Scientist: The binder covers a helical face of a toxin-antitoxin system antitoxin subunit from unclassified Ignavibacteria, plus an acidic stretch of strand and loop.

The target is: MSKEIIAEKIDLILESISIIHERMSKINSADQFVSSPFGIMLLDSIVIRLQIIGEQTKGIDKLDKLLLPKFPSVEWNKIMRLRDLISHHYEDIDYEDIDYEIVFQICKNELPRLTNELQKIKLELRDT

The three-helix starting minibinder is: DAFAEFIAEFSRKQDRLLDADEDDEEARERLFRAVLPLAEELVEFFREARARGEKLSPSERRAYFLAVRIARYAQREEAEQ

Co-folded model of the target and the binder:
Amino acid sequence: MSKEIIAEKIDLILESISIIHERMSKINSADQFVSSPFGIMLLDSIVIRLQIIGEQTKGIDKLDKLLLPKFPSVEWNKIMRLRDLISHHYEDIDYEDIDYEIVFQICKNELPRLTNELQKIKLELRDT
Amino acid sequence: DAFAEFIAEFSRKQDRLLDADEDDEEARERLFRAVLPLAEELVEFFREARARGEKLSPSERRAYFLAVRIARYAQREEAEQ
């Protein structure tokens, strides 16, 4: 039961990463997120998928608190806090903003490692 | 009202336009121009609400972020003309 639910959450995360990867393939710099209507749509779409990743990762950790720590090459607390990491509240400039440079770096540098570790977790769940 | 209309208009068309194999820049530009007045109204509305000390809900925060990005892009376009 719990292993099946965890596997489903992993599949949702992997699907979201696949969509992000396809969206990221259409640009080659963070500035493109804000330089065209197309870029603005990409950023919004990617932010939604990052939020799904964070929520599903929290769900896995809630179901089995010992599972994710077995795979320490991913900073799981960072993944679970993606919404907070990519949003900045700037009191002085009177709004909350998406840090599109951090979004770009997370998508380029963190998601491939997350993919690899999630695939390892799926194999472990099948072996037990 | 403008909040709900803004989100519905943008969300309805976003994924279809991003997933198209063919580059449909004109359709993307039409969506942007259709939502720009709503975005500007929403930015002003939420700035006034924050001046009164009100906090944004998660859904309001998402719409406000998007509205600000749309408005800033439009302002940069005017400055570059």
């Amino acid at each position: 039961m719990s292993k099946e639910i965890i596997a489903e959450k992993i599949d949702l995360i992997l699907e979201s990463i696949s969509i992000i990867h396809e969206r990221m393939s259409k640009i080659n710099s963070a500035d493109q997120f804000v330089s065209s209507p197309f870029g603005i749509m990409l950023l919004d779409s990617i932010v939604i998928r990052l939020q799904i990743i964070g929520e599903q990762t929290k769900g896995i950790d809630k179901l089995d608190k010992l599972l994710l720590p077995k795979f320490p090459s991913v900073e799981w607390n960072k993944i679970m806090r993606l919404r907070d990491l990519i949003s900045h509240h700037y009191e002085d400039i009177d709004y909350e903003d998406i840090d599109y440079e951090i979004v770009f770096q997370i998508c380029k540098n963190e998601l491939p490692r997350l993919t690899n570790e999630l695939q390892k977790i799926k194999l472990e769940l099948r072996d037990t | 009202d403008a909040f709900a209309e803004f989100i519905a208009e943008f969300s309805r068309k976003q994924d279809r336009l991003l997933d198209a194999d063919e580059d449909d820049e004109e359709a993307r530009e039409r969506l942007f121009r259709a939502v720009l007045p709503l975005a500007e109204e929403l930015v002003e509305f939420f700035r006034e609400a924050r001046a009164r000390g009100e906090k944004l809900s998660p859904s309001e925060r998402r719409a406000y972020f998007l509205a600000v990005r749309i408005a800033r892009y439009a302002q940069r376009e005017e400055a570059e003309q």

Colleague: The structures are predictions, and every change in binding is a computer model's judgment rather than a measurement.

Scientist: What does L31→I do in the binder's second helix?

Colleague: It ranks lower, so leucine stays. L31 rests against target M41, whereas isoleucine makes no steady contact and the binder shifts. Branching nearer the backbone may spoil the fit.

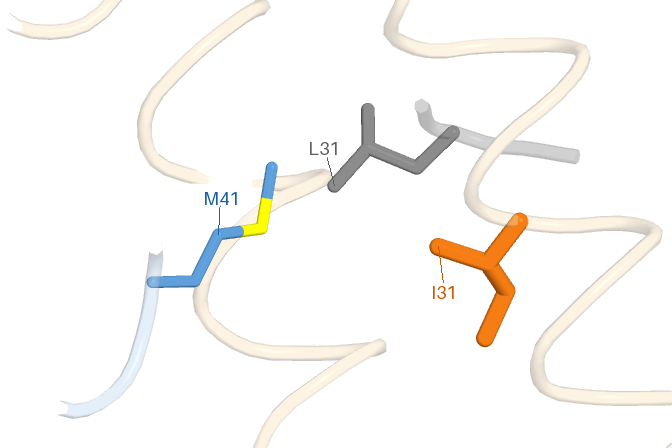
L31→I beside target M41, with the old side chain gray, the new one orange and target residues blue. Throughout, dashed lines are the polar contacts of just the one model drawn; a bond that most other predictions lack is treated as absent in the text.

Scientist: What about F10→L, F32→D and Y73→F together?

Colleague: The prediction is about level, and the starting design stays. In a shifted pose, L10 only grazes target M41, while D32 trades contact with target I40 for a hydrogen bond to the target's F38 backbone. F73 covers target S35, S36, P37 and I40 just as tyrosine does.

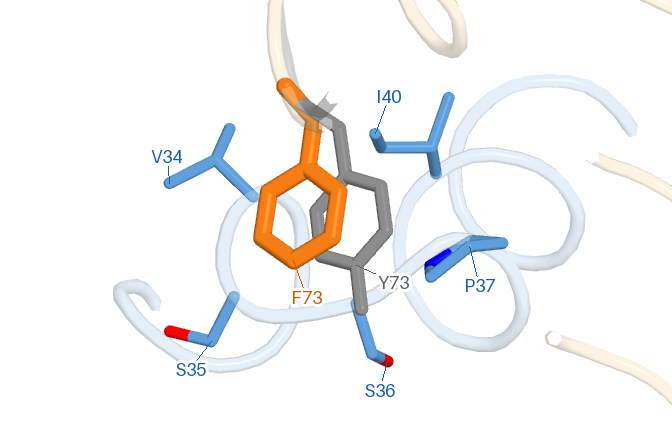
Y73→F beside target V34, S35, S36, P37 and I40.

Scientist: And R62→Q with Y73→F?

Colleague: That comes out behind in the prediction, with no reliable placement of the binder. In the starting design, R62 on the third helix forms a salt bridge with target D44 and touches I48. Losing that charge is a plausible cause, though it isn't isolated.

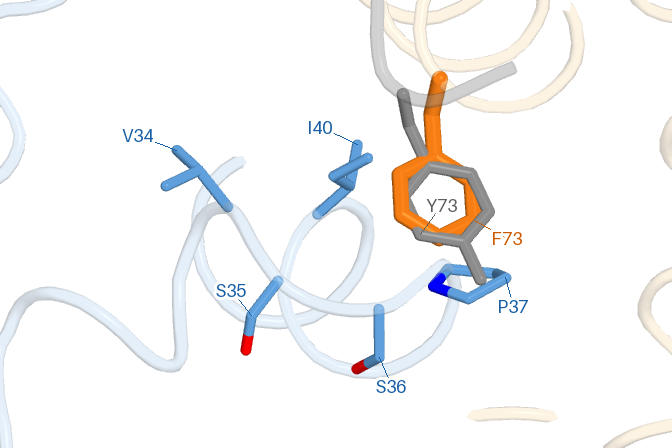
Y73→F with target S35, S36, P37 and I40.

Scientist: Suppose Y73→F comes with F65→N instead?

Colleague: It probably ranks lower and is not kept. Binder F65 lies across target E96, D97 and I98. Asparagine touches Y95 and hydrogen-bonds to the E96 backbone, which may not repay the loss of a broad ring.

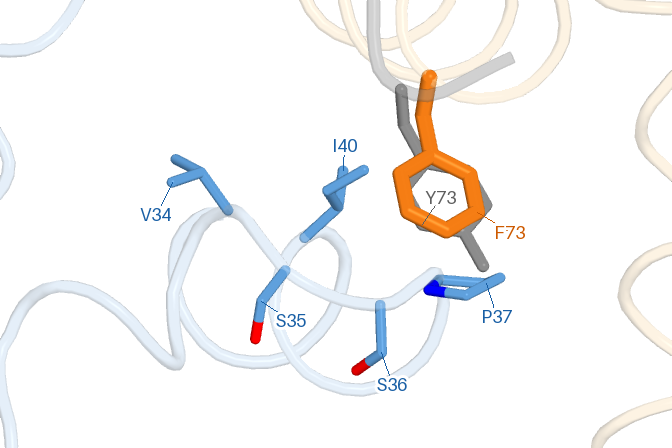
Y73→F and the target stretch from V34 to I40.

Scientist: How does the variant with F46→Y, I70→L and Y73→F fare?

Colleague: The modelled interface improves, making this the best design so far. Binder F46 has no steady partner, but tyrosine's hydroxyl allows a hydrogen bond to target D94. L70 settles against target P37 and I40, where isoleucine only brushes I40, and F73 keeps the same neighbors. Binder R61 also gains a salt bridge to D94. No substitution can take sole credit.

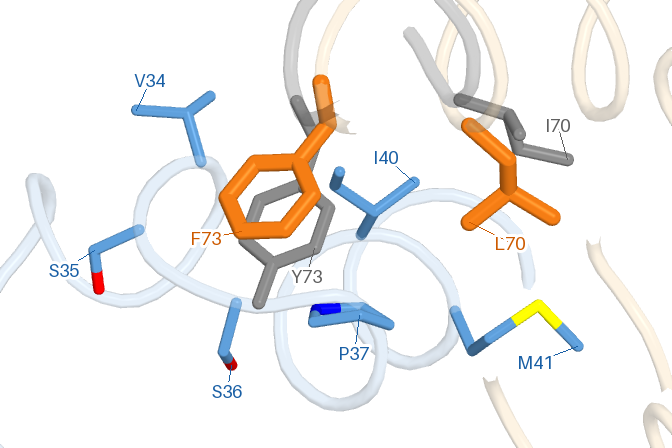
Y73→F and I70→L near target S35, S36, P37, I40 and M41.

Scientist: From there, what about R50→L and R69→Y?

Colleague: The variant ranks far lower, with no dependable bound arrangement. It removes R50's hydrogen bonds to the target backbone at E91 and D92, and R69's salt bridge to target D44. Neutral replacements presumably suit this acidic surface poorly.

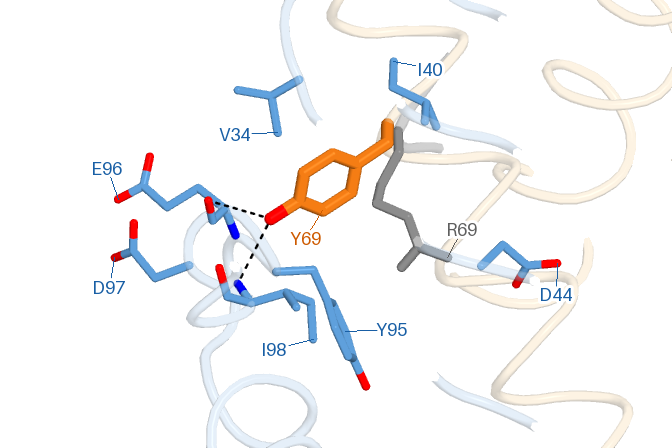
R69→Y near target I40, D44 and Y95.

Scientist: What happens with F32→D and L36→I?

Colleague: The pair is predicted to boost binding and joins the best design so far. D32 keeps contact with target P37 and adds a hydrogen bond to the F38 backbone, while I36 reaches P37, which leucine does not steadily touch. Aspartate may suit an exposed backbone NH there, but it also appears in the level variant, so its own share is unclear.

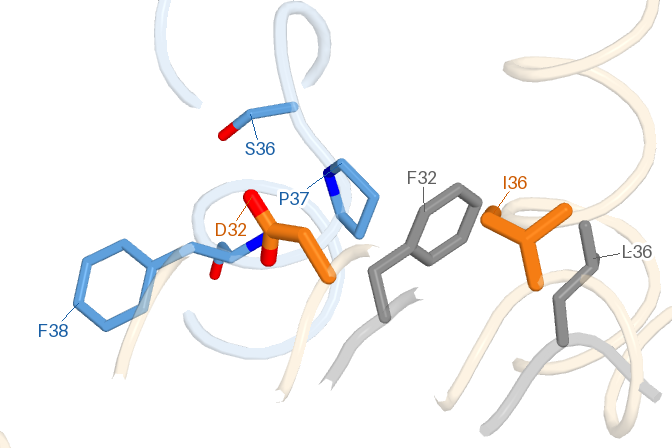
F32→D and L36→I beside target S36, P37 and F38.

Scientist: And R61→Y with R69→Q?

Colleague: These are expected to hurt badly, and the binder's position becomes uncertain. R61 pairs with target D94 and R69 with target D44. Tyrosine and glutamine can hydrogen-bond, but neither supplies the positive charge those aspartates seem to favor.

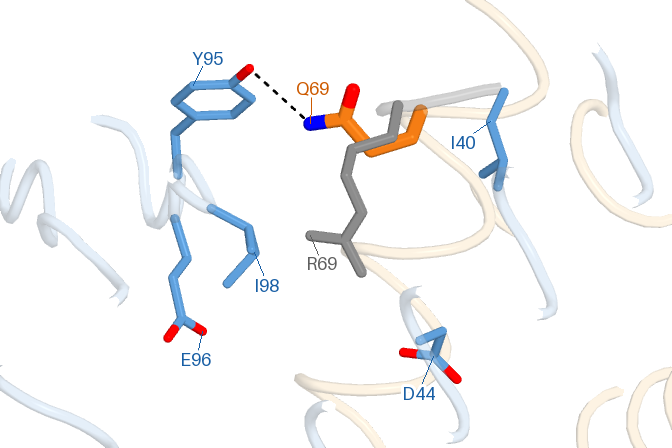
R69→Q near target D44, Y95 and E96.

Scientist: In the first helix, what do F10→Y and L18→F do?

Colleague: The modelled interface deteriorates. Y10 meets target M41 more fully, and F18 keeps leucine's contacts with target R23, F38 and L42, but binder L66 loses target I40. The extra bulk may disturb the seating, though the contacts don't settle it.

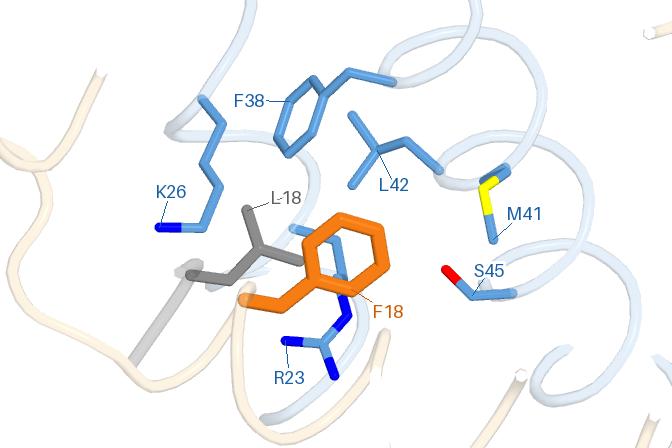
L18→F among target R23, K26, F38 and L42.

Scientist: What about I36→Q, R50→N and F73→L?

Colleague: That combination falls far behind in the prediction. Q36 only skims target P37, and N50 lacks arginine's contact with target D94. L73 retains the ring's neighbors, though perhaps covering them less well. Any of these could contribute.

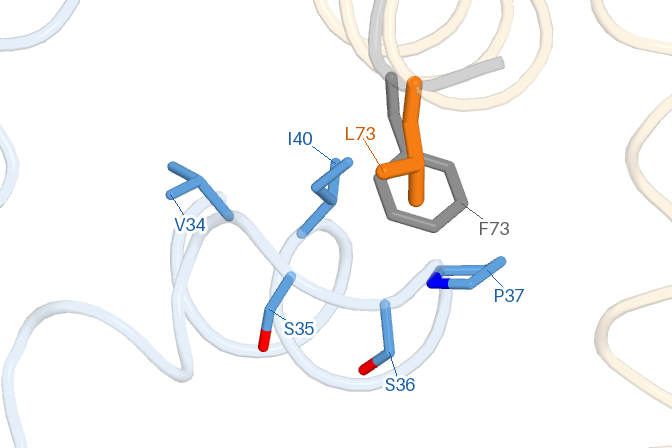
F73→L beside target S35, S36, P37 and I40.

Scientist: And V35→I alone?

Colleague: It is predicted to diminish binding. Both side chains touch target M41, but with isoleucine, binder L66 loses target I40. There may be no room for an added carbon here.

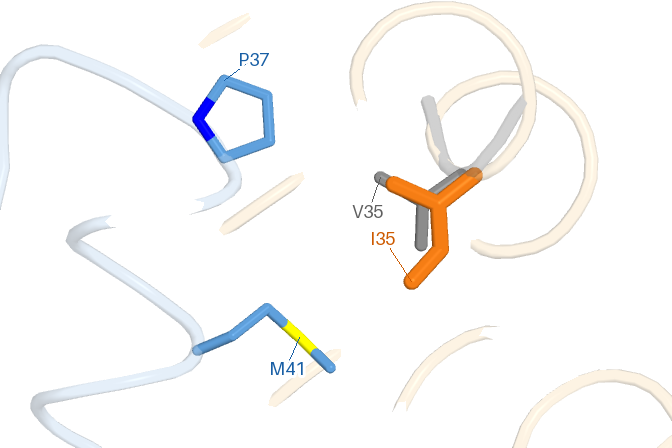
V35→I beside target P37 and M41.

Scientist: How do D23→Y and R50→Y compare?

Colleague: Together they rank lower. Binder position 23, in a loop, has no steady target contact either way. Y50 keeps target D94 and adds I93 and a hydrogen bond to the E91 backbone, so the contacts don't explain the drop. Losing positive charge near acidic residues might.

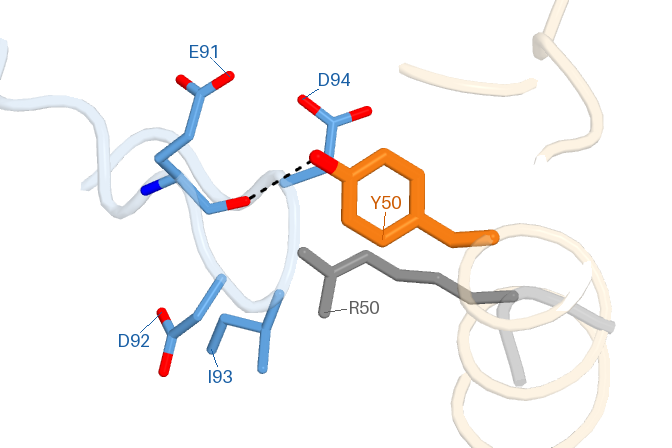
R50→Y beside target E91, D92, I93 and D94.

Scientist: What about D15→Y, R72→V and F73→L?

Colleague: The modelled interface deteriorates sharply. Binder position 15 makes no steady contact before or after, and L73 keeps the same partners. The visible loss is at target Y95, which long R72 lies against and valine seems too short to reach.

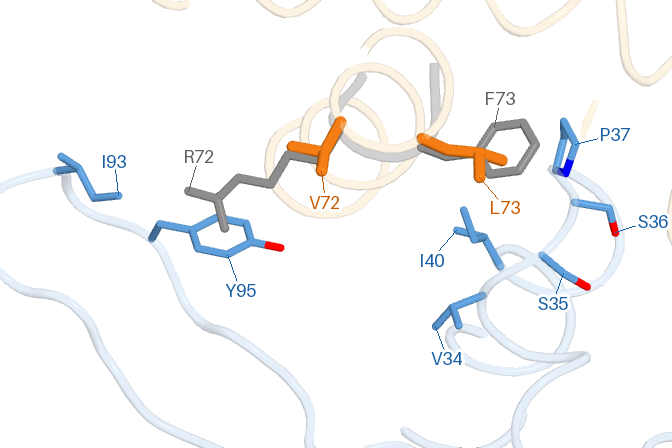
F73→L and R72→V near target P37, I40 and Y95.

Scientist: And L18→E, F65→N and L66→M?

Colleague: This set is expected to hurt. E18 gives up target F38 and L42 and hardly meets R23; a charge probably suits that greasy spot poorly. N65 loses target D94 but bonds to the E96 backbone, and M66 keeps leucine's contacts with target I40, M41 and D44. Binder R69 also loses its salt bridge to D44.

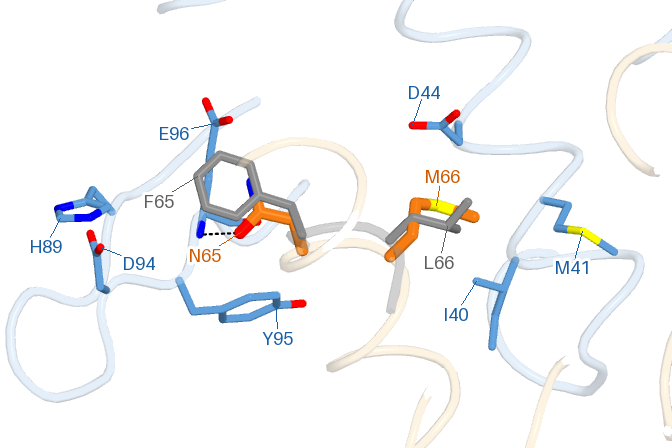
F65→N and L66→M near target I40, M41, D44, D94, Y95 and E96.

Scientist: What do R61→H, L66→A and R76→I do?

Colleague: They rank far lower. H61 loses the salt bridge to target D94, little A66 leaves target I40 and M41, and I76 drops a faint contact with target V34. Binder R62's bridge to D44 goes too, so lost charge pairing and lost nonpolar contact may both matter.

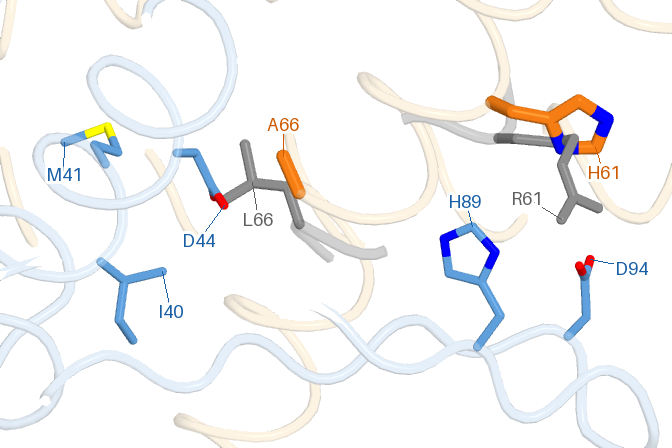
L66→A and R61→H near target I40, M41, D44, H89 and D94.

Scientist: What about R28→G alone?

Colleague: Glycine comes out behind in the prediction. Binder R28 leans on target F38, and glycine has no side chain to do so. Its flexibility may also unsettle the second helix.

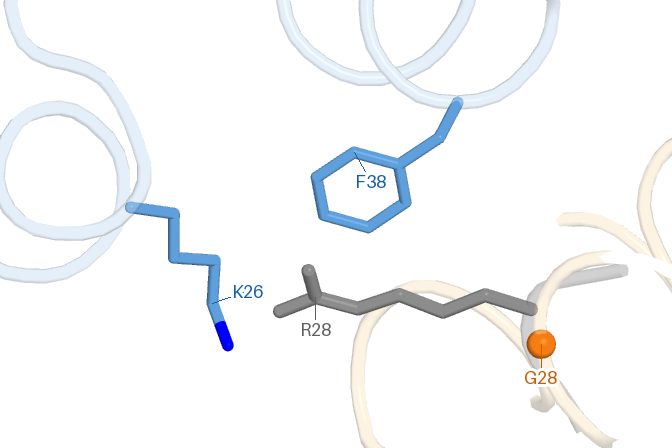
R28→G near target K26 and F38.

Scientist: And Q14→V?

Colleague: Valine ranks higher and is carried forward. In the best design so far, Q14 touches target M41 but no longer makes its original hydrogen bonds. Valine keeps that contact, and a compact nonpolar group plausibly suits methionine better than an unpaired amide. Binder D32 now rests against target F38 instead of bonding to its backbone.

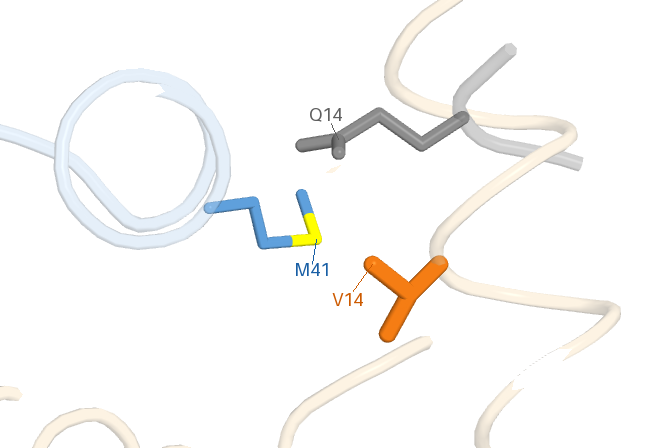
Q14→V beside target M41, with the old binder laid onto the new pose.

Scientist: Which design is best overall?

Colleague: That one, carrying Q14→V, F32→D, L36→I, F46→Y, I70→L and Y73→F. It ranks far higher than the start, and its predicted interface is confident.

Its sequence is: DAFAEFIAEFSRKVDRLLDADEDDEEARERLDRAVIPLAEELVEFYREARARGEKLSPSERRAYFLAVRLARFAQREEAEQ

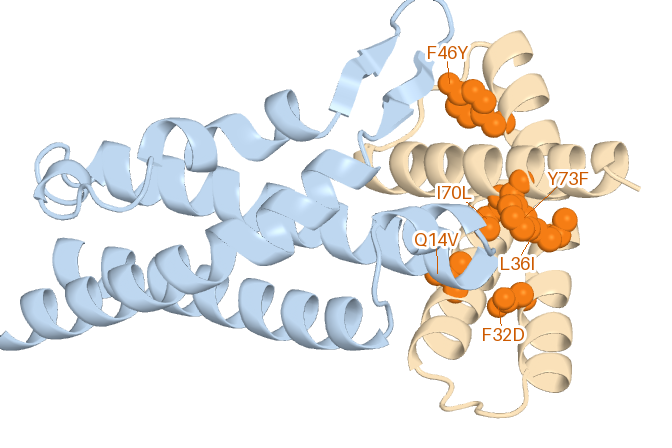
The final complex, with the target pale blue, the binder pale orange and side chains that differ from the start as orange spheres.

Scientist: So what does this target want from a binder?

Colleague: The predictions favor closely fitted nonpolar side chains around target P37, I40 and M41: binder V14, L17, L18, V35, L66, L70 and F73. They favor charged or hydrogen-bonding partners for the aspartates, with binder R69 at target D44, and R61 and Y46 at target D94. Long or aromatic side chains cover the target's rings, with binder F65, R69 and R72 at Y95, and R28 at F38, beside D32.

On their own, isoleucine at binder position 31 or 35 and glycine at 28 are disfavored. The predictions also lean against replacing R50, R61, R62, R69 or R72, putting polar residues at 18 or 65, and shrinking L66 or F73, although those substitutions come only in combinations, so their separate costs remain uncertain.